# Mutations at the interface of a minibinder with beta-fructofuranosidase

The target is a bacterial beta-fructofuranosidase, an enzyme that hydrolyses sucrose. The binding site spans several beta strands and nearby loops, and a 79-residue minibinder meets it mainly with its fourth strand and its helix. All structures and binding changes here are computational predictions, not observations.

Target sequence: MMTYTISRAEQVLQTQRQALNLRWYPHYHLAARAGWINDPNGLVWFDGWYHAFYQHHPYSTQWGPMHWGHARSKDLVHWEHLPVALAPEGPEDKDGCFSGSAVVDGDTLALIYTGHKFHGDPGDEANLYQVQCLATSRDGIHFERQGMVVDTPPGMHHFRDPKVWREGDSWYMIVGAREGDTGQVRLYRSADLRQWQDAGCWMKRKAPWAICGSARTSSPSTANAF

Starting binder sequence: MAEYESLKKEIRELQGEEVAVELIKLPDGRAFVRVYDAEDEEGTGETLLMIKYDDAEEVEANFSKELATVLRIADKILS

Backbone model:
């Protein structure tokens, strides 16, 4: 099985960039170094720089296991490209480092992202397993993977795209989820970005009795409590 | 059985729609806050957002602060 490391991604990107005519390459536009860019994962101010993270596939302009590309700027116009922030190096994200959030916790820049896996062949959307993962950096350039911090709830078809923010002394995470044809948003609460507790959910349905980790039918006013 | 007590209920605006934000206490002292359409006066319809808490009395004592947090969570979900 092919191993997708940051070192390998950087070697490919360096080779592809050397093949470009750098005389005409714009210095101040946020452009992916050779590869496929998808959806920005966040824009955050850390240690005197704006940091931008984006989904990136450095080996092909076609689909494949996603990485997180990384750039920083003083002015949001002129961008310095940094090493790839995340590669799908581990079992928790072997089929891709999907979208997520970038947040600042004191002197630490944290990335919370979906670790994507296929149980079957790559691209088999019917047989996937998604978890939420954490990576951290003190220098804003090199990230250390911390692994899975939120496992998928039982029965979820999708469980991805964490949006993370702070309210007072608590961190909150919302994660898009789908059980069959029923969509929901799961809510988690944490003091430290590492230990997350299920804190509730948002659902759009007429019959609220089978949501938010509850398997019981109850009155509408309590249906989601259990 | 699921017996509960409604401690607080307030009406607020969420992205142009009026919602009820209701704090409910369970027999064991836990709580949840339930967000639903304000036109659902009996609260028997669809729950839009439910948030769990360990201590109903603590949430009730700080309800104005928690209400603001609940509305910001809802805004994040809808954005």
């Amino acid at each position: 099985m092919m191993t997708y490391t940051i070192s390998r991604a950087e070697q490919v990107l360096q080779t592809q960039r050397q093949a470009l005519n750098l005389r005409w390459y714009p210095h101040y536009h946020l452009a992916a170094r050779a590869g496929w860019i998808n959806d920005p994962n966040g824009l955050v101010w850390f240690d005197g720089w704006y940091h931008a993270f984006y989904q990136h596939h450095p080996y092909s302009t076609q689909w494949g296991p996603m990485h997180w590309g990384h750039a920083r700027s003083k002015d949001l116009v002129h961008w310095e490209h940094l090493p790839v922030a995340l590669a799908p190096e581990g079992p928790e994200d072997k089929d891709g480092c999907f979208s997520g959030s970038a947040v600042v916790d004191g002197d630490t820049l944290a990335l919370i992202y979906t670790g994507h896996k296929f149980h079957g062949d790559p691209g088999d959307e019917a047989n996937l397993y998604q978890v939420q993962c954490l990576a951290t950096s003190r220098d804003g350039i090199h990230f250390e993977r911390q692994g899975m911090v939120v496992d998928t709830p039982p029965g979820m078809h999708h469980f991805r795209d964490p949006k993370v923010w702070r309210e007072g002394d608590s961190w909150y995470m919302i994660v898009g989820a789908r059980e069959g044809d029923t969509g929901q948003v799961r809510l988690y609460r944490s003091a430290d970005l590492r230990q997350w507790q299920d804190a509730g959910c948002w659902m759009k349905r007429k019959a609220p009795w089978a949501i938010c980790g509850s398997a019981r039918t109850s009155s509408p006013s309590t249906a989601n409590a259990f | 059985m699921a017996e509960y007590e409604s401690l607080k209920k307030e009406i607020r605006e969420l992205q142009g729609e009026e919602v009820a934000v209701e704090l409910i206490k369970l027999p064991d002292g836990r709580a949840f806050v339930r967000v639903y359409d304000a036109e659902d006066e009996e609260g028997t319809g669809e729950t839009l957002l439910m948030i769990k808490y360990d201590d109903a009395e603590e949430v009730e004592a700080n309800f104005s602060k928690e209400l603001a947090t609940v509305l910001r969570i809802a805004d994040k979900i809808l954005s």

Each round mutates the best binder so far, called the incumbent, and is compared with it.

## The pairing strand and the helix

Round 1 changes glutamate 46 to lysine and lysine 52 to alanine, and predicted affinity turns out far lower. On the binder's fourth strand, Ala52 keeps the backbone pairing with target Ala199 but loses the salt bridge to Asp198 and the backbone hydrogen bond to Arg189. Binder loop residue 46 leaves target Lys204, and the pose shifts. The missing salt bridge is a plausible cause, although the two mutations are not separated.

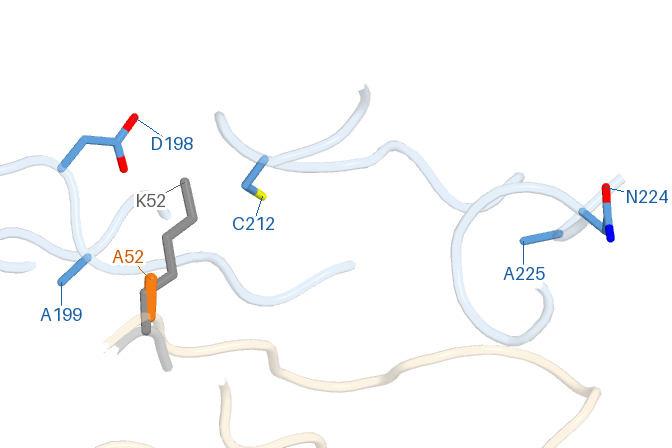
Lysine 52 to alanine, with the old side chain in gray, the new one in orange, and target residues including Asp198 and Ala199 in blue. Here and below, any dashes link polar atoms that lie close in one sampled model; the text counts only contacts that most of the models share.

Round 2 changes leucine 48 and leucine 49 to phenylalanine, a pair that, if tested, is expected to come out behind the incumbent. Both rings contact target Trp202, with Phe48 also reaching target Trp209 and Phe49 reaching target Leu187 and Cys201. However, the binder moves and residue 48 loses its backbone hydrogen bond with target Met203. The added bulk may disturb strand pairing more than the extra packing repays.

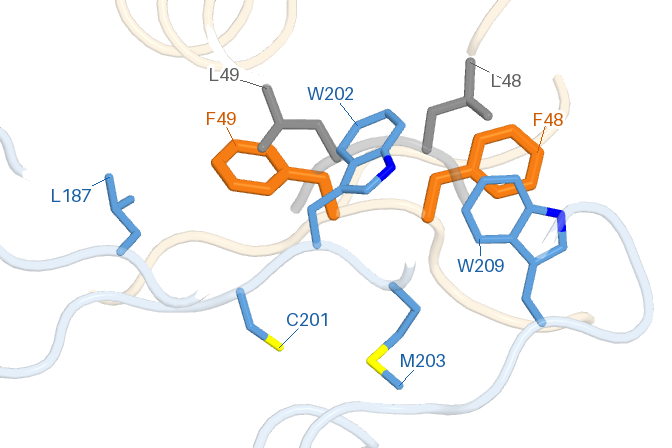
Leucines 48 and 49 to phenylalanine, beside target Leu187, Cys201, Trp202, Met203 and Trp209.

In round 3, the model suggests that phenylalanine 32 to tyrosine with lysine 76 to arginine leaves affinity lower than before. Residue 32, on the binder's third strand, loses its contact with target Ala225. On the helix, Arg76 still lies against target Trp165, but neither it nor binder Ser79 retains a hydrogen bond to target Lys163. This round alone cannot apportion the loss.

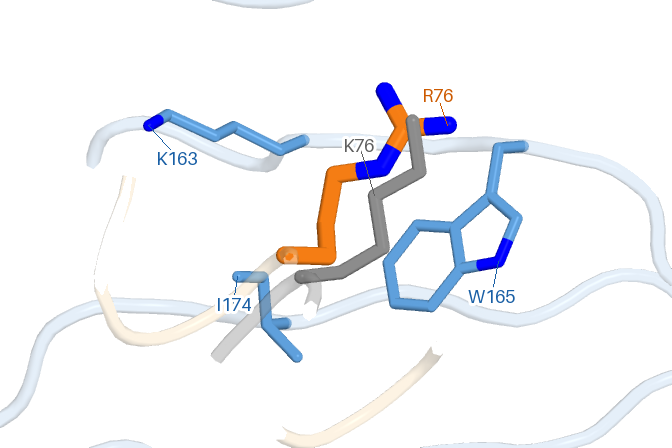
Lysine 76 to arginine, near target Lys163, Trp165 and Ile174.

Round 4 combines lysine 52 to glutamate with tyrosine 53 to valine, and modelled binding moves sharply downward. No reliable arrangement of the complex emerges, so the new contacts cannot be read. Binder Lys52 pairs with target Asp198 in the incumbent, and a glutamate would presumably replace that attraction with repulsion. The valine may also contribute.

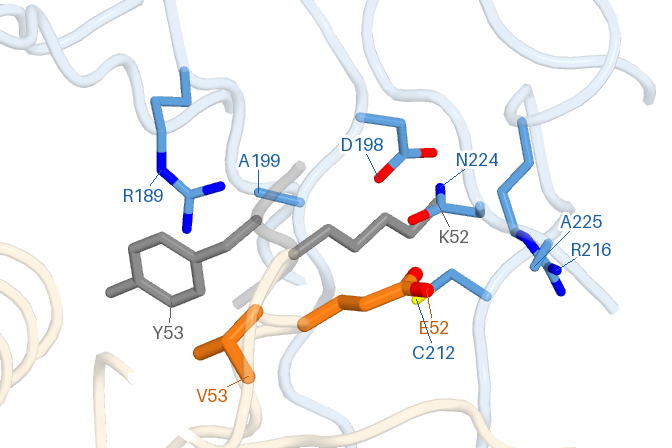
Lysine 52 to glutamate and tyrosine 53 to valine, with target Arg189, Asp198 and Ala199.

Round 5 evaluates isoleucine 77 to proline, and the predicted verdict is a large loss. Binder Ile77 rests on a hydrophobic patch of target Ile174, Val185 and Trp202, whereas proline only grazes Ile174. As the pose shifts, binder Leu48 also leaves target Trp202, and binder Ser79 loses its bond to target Lys163. Proline lacks an amide hydrogen, so it probably distorts the helix end as well as leaving the patch uncovered.

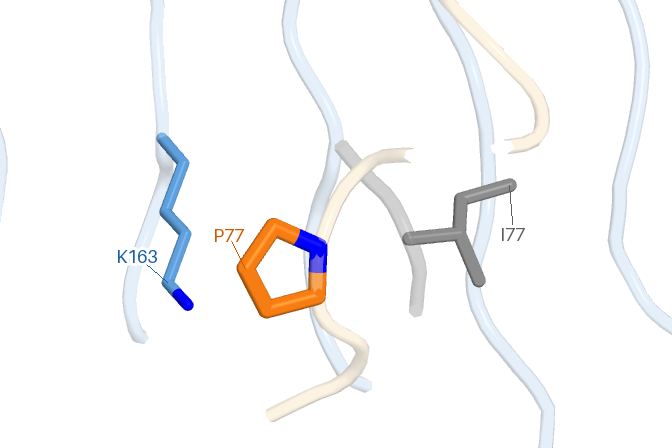
Isoleucine 77 to proline near target Lys163, with the old binder overlaid on the new pose.

Round 6 makes lysine 76 to arginine alone, and computed affinity turns out lower. As in round 3, contact with target Trp165 survives while the pose shifts and the hydrogen bonds to target Lys163 disappear. This mutation is therefore enough for a loss without the change at binder position 32. Because the charge is conserved, the broader shape of arginine is the likelier problem.

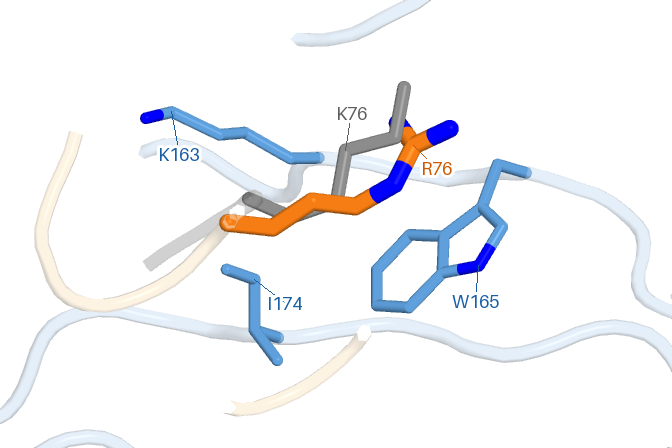
Lysine 76 to arginine, with target Lys163, Trp165 and Ile174.

## The pairing strand and its surroundings

Round 7 changes lysine 52 to methionine, which is predicted to finish far behind the incumbent. Methionine keeps the backbone pairing with target Ala199 and reaches target Phe226, but loses the bonds to target Asp198 and Arg189. A side chain of similar length without the charge is thus a poor substitute, which points to the salt bridge as the important feature.

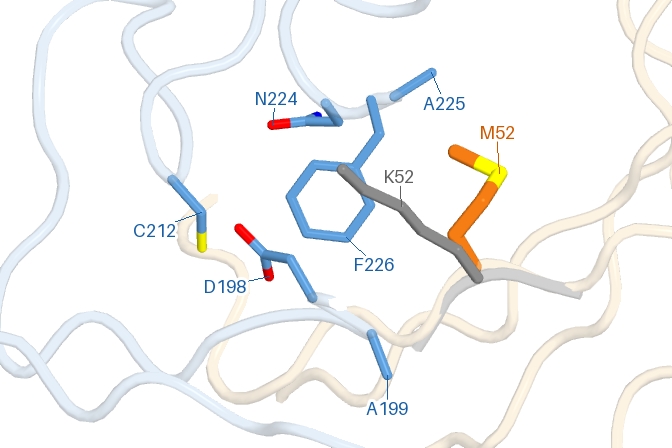
Lysine 52 to methionine, among target residues including Asp198, Ala199 and Phe226.

Round 8 pairs arginine 34 to threonine with leucine 49 to phenylalanine, and the model puts affinity much lower than before. Binder residue 34, previously without a stable contact, now meets target Trp209, as do binder Tyr4, Ile24 and Leu26. Phe49 again extends to target Leu187 and Cys201, while binder Leu48 comes off target Trp202. Both designs containing Phe49 fare worse, suggesting crowding, but neither isolates it.

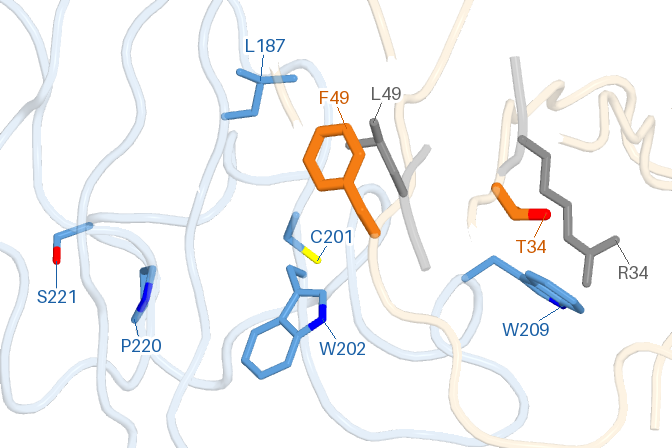
Arginine 34 to threonine and leucine 49 to phenylalanine, with target Leu187, Cys201, Trp202 and Trp209.

After tyrosine 53 to lysine in round 9, modelled binding falls steeply. The tyrosine only brushes target Arg189, but lysine puts a positive charge close to that arginine, and repulsion is a reasonable explanation. The shifted binder gains contacts with target Pro208 and Trp209, which do not compensate. Even a position with little direct contact can be sensitive to charge.

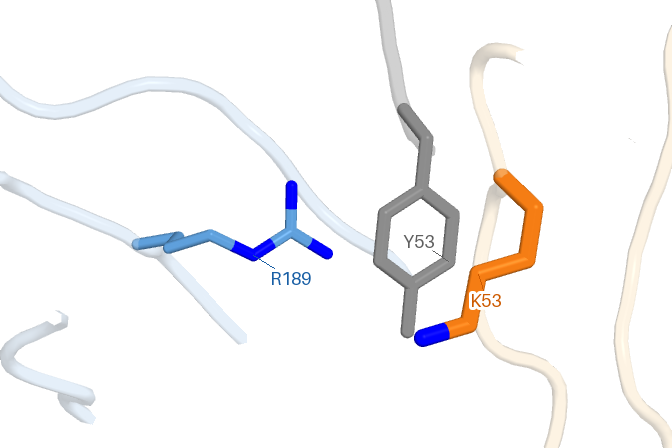
Tyrosine 53 to lysine, beside target Arg189.

Round 10 evaluates glutamate 42 to aspartate with threonine 47 to serine, and the predicted verdict is a gain. Binder Thr47 makes only glancing contact with target Met203, whereas Ser47 forms a backbone hydrogen bond with target Arg205 and sits against Pro208. In the new pose, binder Tyr4, Ile24 and Leu26 reach target Trp209, while binder Thr69 leaves target Tyr172. Binder residue 42 has no stable contact in either form. Extended strand pairing may explain the gain, but neither mutation is tested alone. Both are carried forward in the new incumbent.

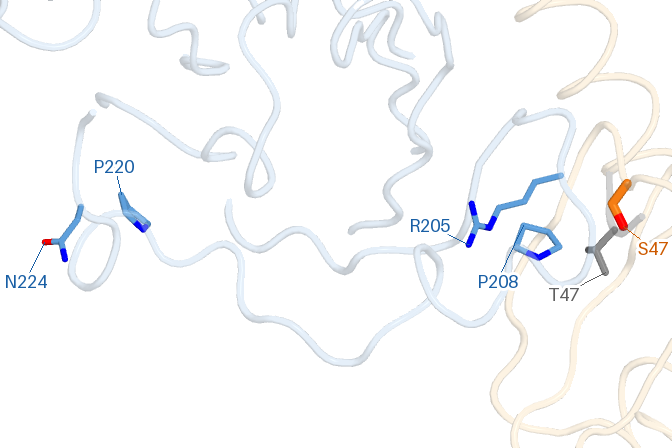
Threonine 47 to serine, with target residues including Arg205 and Pro208.

Round 11 changes leucine 48 to glutamate, which is expected to come out ahead of the incumbent. The leucine lies against target Trp202 and Lys204. Glutamate instead runs alongside target Arg205 and forms a salt bridge with it, and unlike the phenylalanine of round 2 it preserves the backbone bond with target Met203. The pose adjusts so that binder Ser47 contacts target Trp202 and binder Glu46 pairs with the backbone of target Arg205.

The new charge pair appears to outweigh the approach of binder Arg34 to the same arginine, along with lost contacts at target Trp209 and Gly213. Glu48 joins Asp42 and Ser47 in the incumbent.

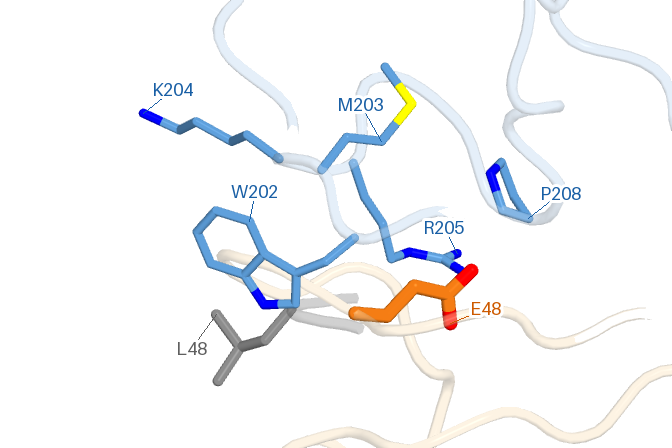
Leucine 48 to glutamate, beside target Trp202, Met203, Lys204, Arg205 and Pro208.

## The helix face and the far end of the strand

Round 12 changes glutamate 46 to aspartate and isoleucine 73 to phenylalanine, and predicted affinity turns out far lower. Asp46 preserves the backbone bond with target Arg205. Phe73 stays on target Trp165 and Tyr172 but trades Leu187 for Glu167, while binder Thr69 and Arg72 lose their packing against target Tyr172 and Glu167, respectively. The ring may be too large for the helix to seat closely, although a cost from the aspartate cannot be excluded.

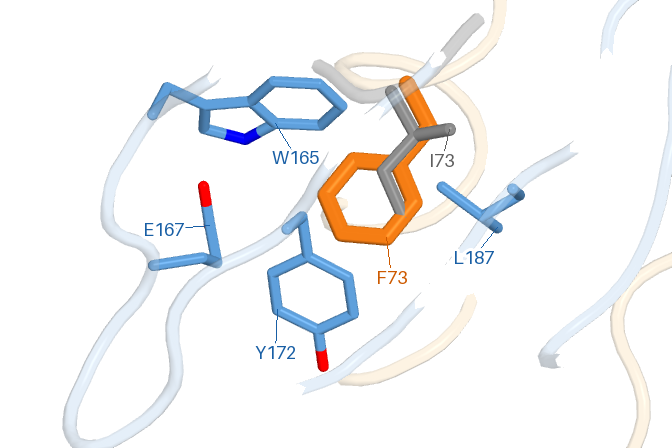
Isoleucine 73 to phenylalanine, with target Trp165, Glu167, Tyr172 and Leu187.

Round 13 combines lysine 52 to phenylalanine with threonine 69 to lysine, which the model suggests leaves affinity much lower. Lys69 contacts target Glu167 and Tyr172, as the threonine does. Phe52 adds packing against target Ile211 and Cys212 but gives up the bonds to Asp198 and Arg189. Although the mutations act together, the result agrees with round 7, where hydrophobic contact also fails to make up for the lysine.

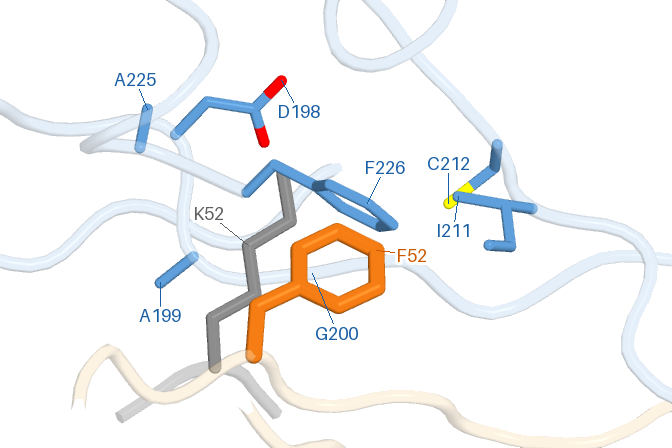
Lysine 52 to phenylalanine, among target residues including Asp198, Ile211, Cys212 and Phe226.

## The binder surface facing the target loops

After phenylalanine 32 to leucine in round 14, modelled binding moves neither up nor down appreciably. Binder Phe32 has no lasting target contact in the incumbent, while leucine reaches target Phe226. That contact seems to add little, and the mutation is not retained.

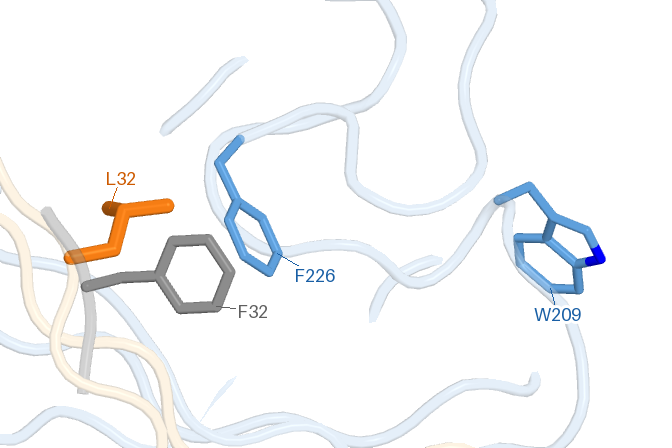
Phenylalanine 32 to leucine, with target Trp209 and Phe226.

Round 15 evaluates tyrosine 4 to valine, and the predicted verdict is roughly neutral, so the incumbent stands. The binder's tyrosine only skims target Thr222 and Ala225, and valine makes no stable contact. Binder Lys76 also loses its backbone hydrogen bond to target Lys163, suggesting that this bond alone may not explain round 6.

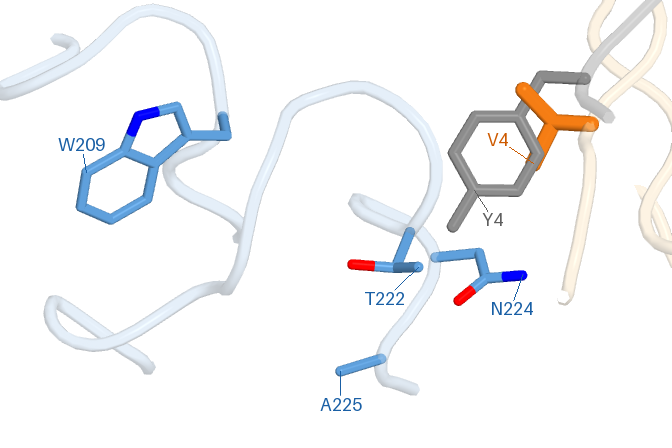
Tyrosine 4 to valine, with target Trp209, Thr222, Asn224 and Ala225.

Round 16 changes isoleucine 24 to alanine and phenylalanine 32 to glutamine, and computed affinity is essentially unchanged. Binder residue 24 has no firm contact before or after, and Gln32 gains only a light touch on target Ile211. Binder Lys52 leaves target Phe226 but keeps its salt bridge. Both mutated positions appear peripheral, and neither mutation is kept.

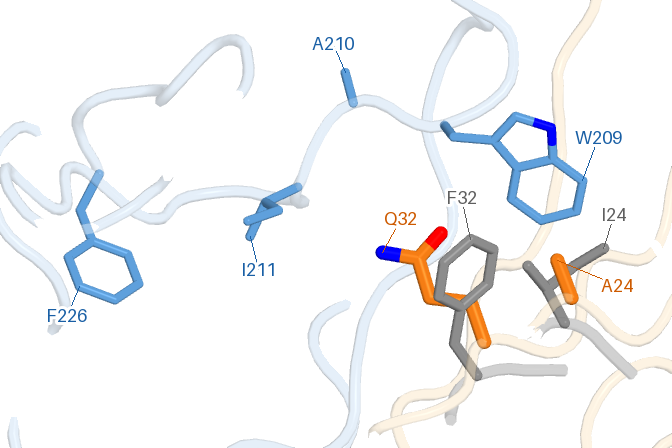
Isoleucine 24 to alanine and phenylalanine 32 to glutamine, with target Trp209, Ala210, Ile211 and Phe226.

Round 17 changes leucine 26 to tyrosine, which is expected to come out about level with the incumbent. A marginal contact with target Phe226 gives way to packing against target Ala215, and the shifted pose again separates binder Lys52 from Phe226. These exchanges seem to matter little, and the incumbent stays.

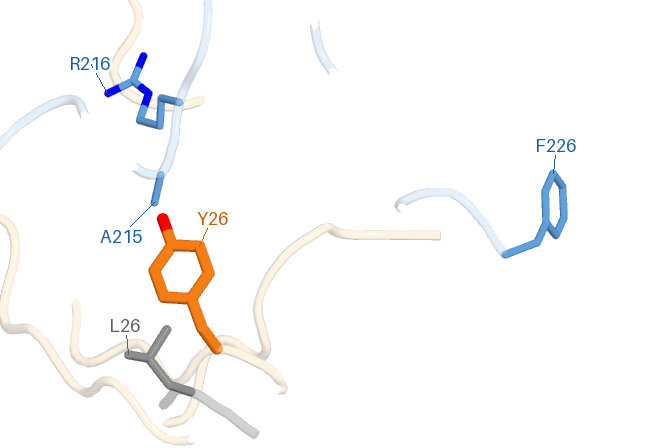
Leucine 26 to tyrosine, near target Ala215, Arg216 and Phe226.

## The interface as a whole

The best design is that of round 11, carrying glutamate 42 to aspartate, threonine 47 to serine and leucine 48 to glutamate. It is predicted to bind far better than the starting design, and its interface is modelled with confidence.

Final binder sequence: MAEYESLKKEIRELQGEEVAVELIKLPDGRAFVRVYDAEDEDGTGESELMIKYDDAEEVEANFSKELATVLRIADKILS

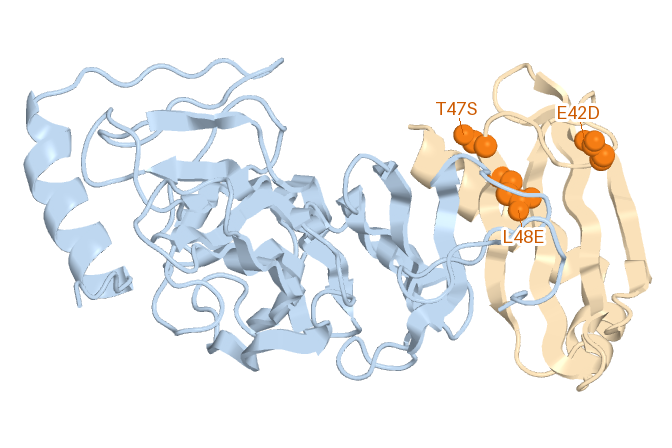
The whole final complex, with the target in pale blue, the binder in pale orange and the side chains that differ from the start as orange spheres.

The predictions favor a binder whose backbone at positions 46, 48, 50 and 52 pairs with target Arg205, Met203, Cys201 and Ala199, with a complementary charge near each end. Binder position 52 needs its lysine opposite target Asp198, since every design replacing it fares far worse, and position 48 does best with glutamate opposite target Arg205. The favored strand also has a small serine at 47, introduced together with Asp42, and aliphatic side chains at 49 and 51 against target Trp202 and Leu187.

On the binder helix, the predictions favor isoleucines at 73 and 77 to cover the hydrophobic surface between target Trp165 and Trp202, and lysine over arginine at 76. Binder Arg72 supplies a salt bridge to target Glu167, although no round mutates it. Binder positions 4, 24, 26 and 32 tolerate the substitutions tried on the final design, and extra contact with target Trp209 or Phe226 is no reliable sign of improvement. The predictions argue against removing the positive charge at binder position 52, adding one at 53 or placing proline at 77. On the less direct evidence of paired mutations, they also disfavor phenylalanine at 48, 49 and 73.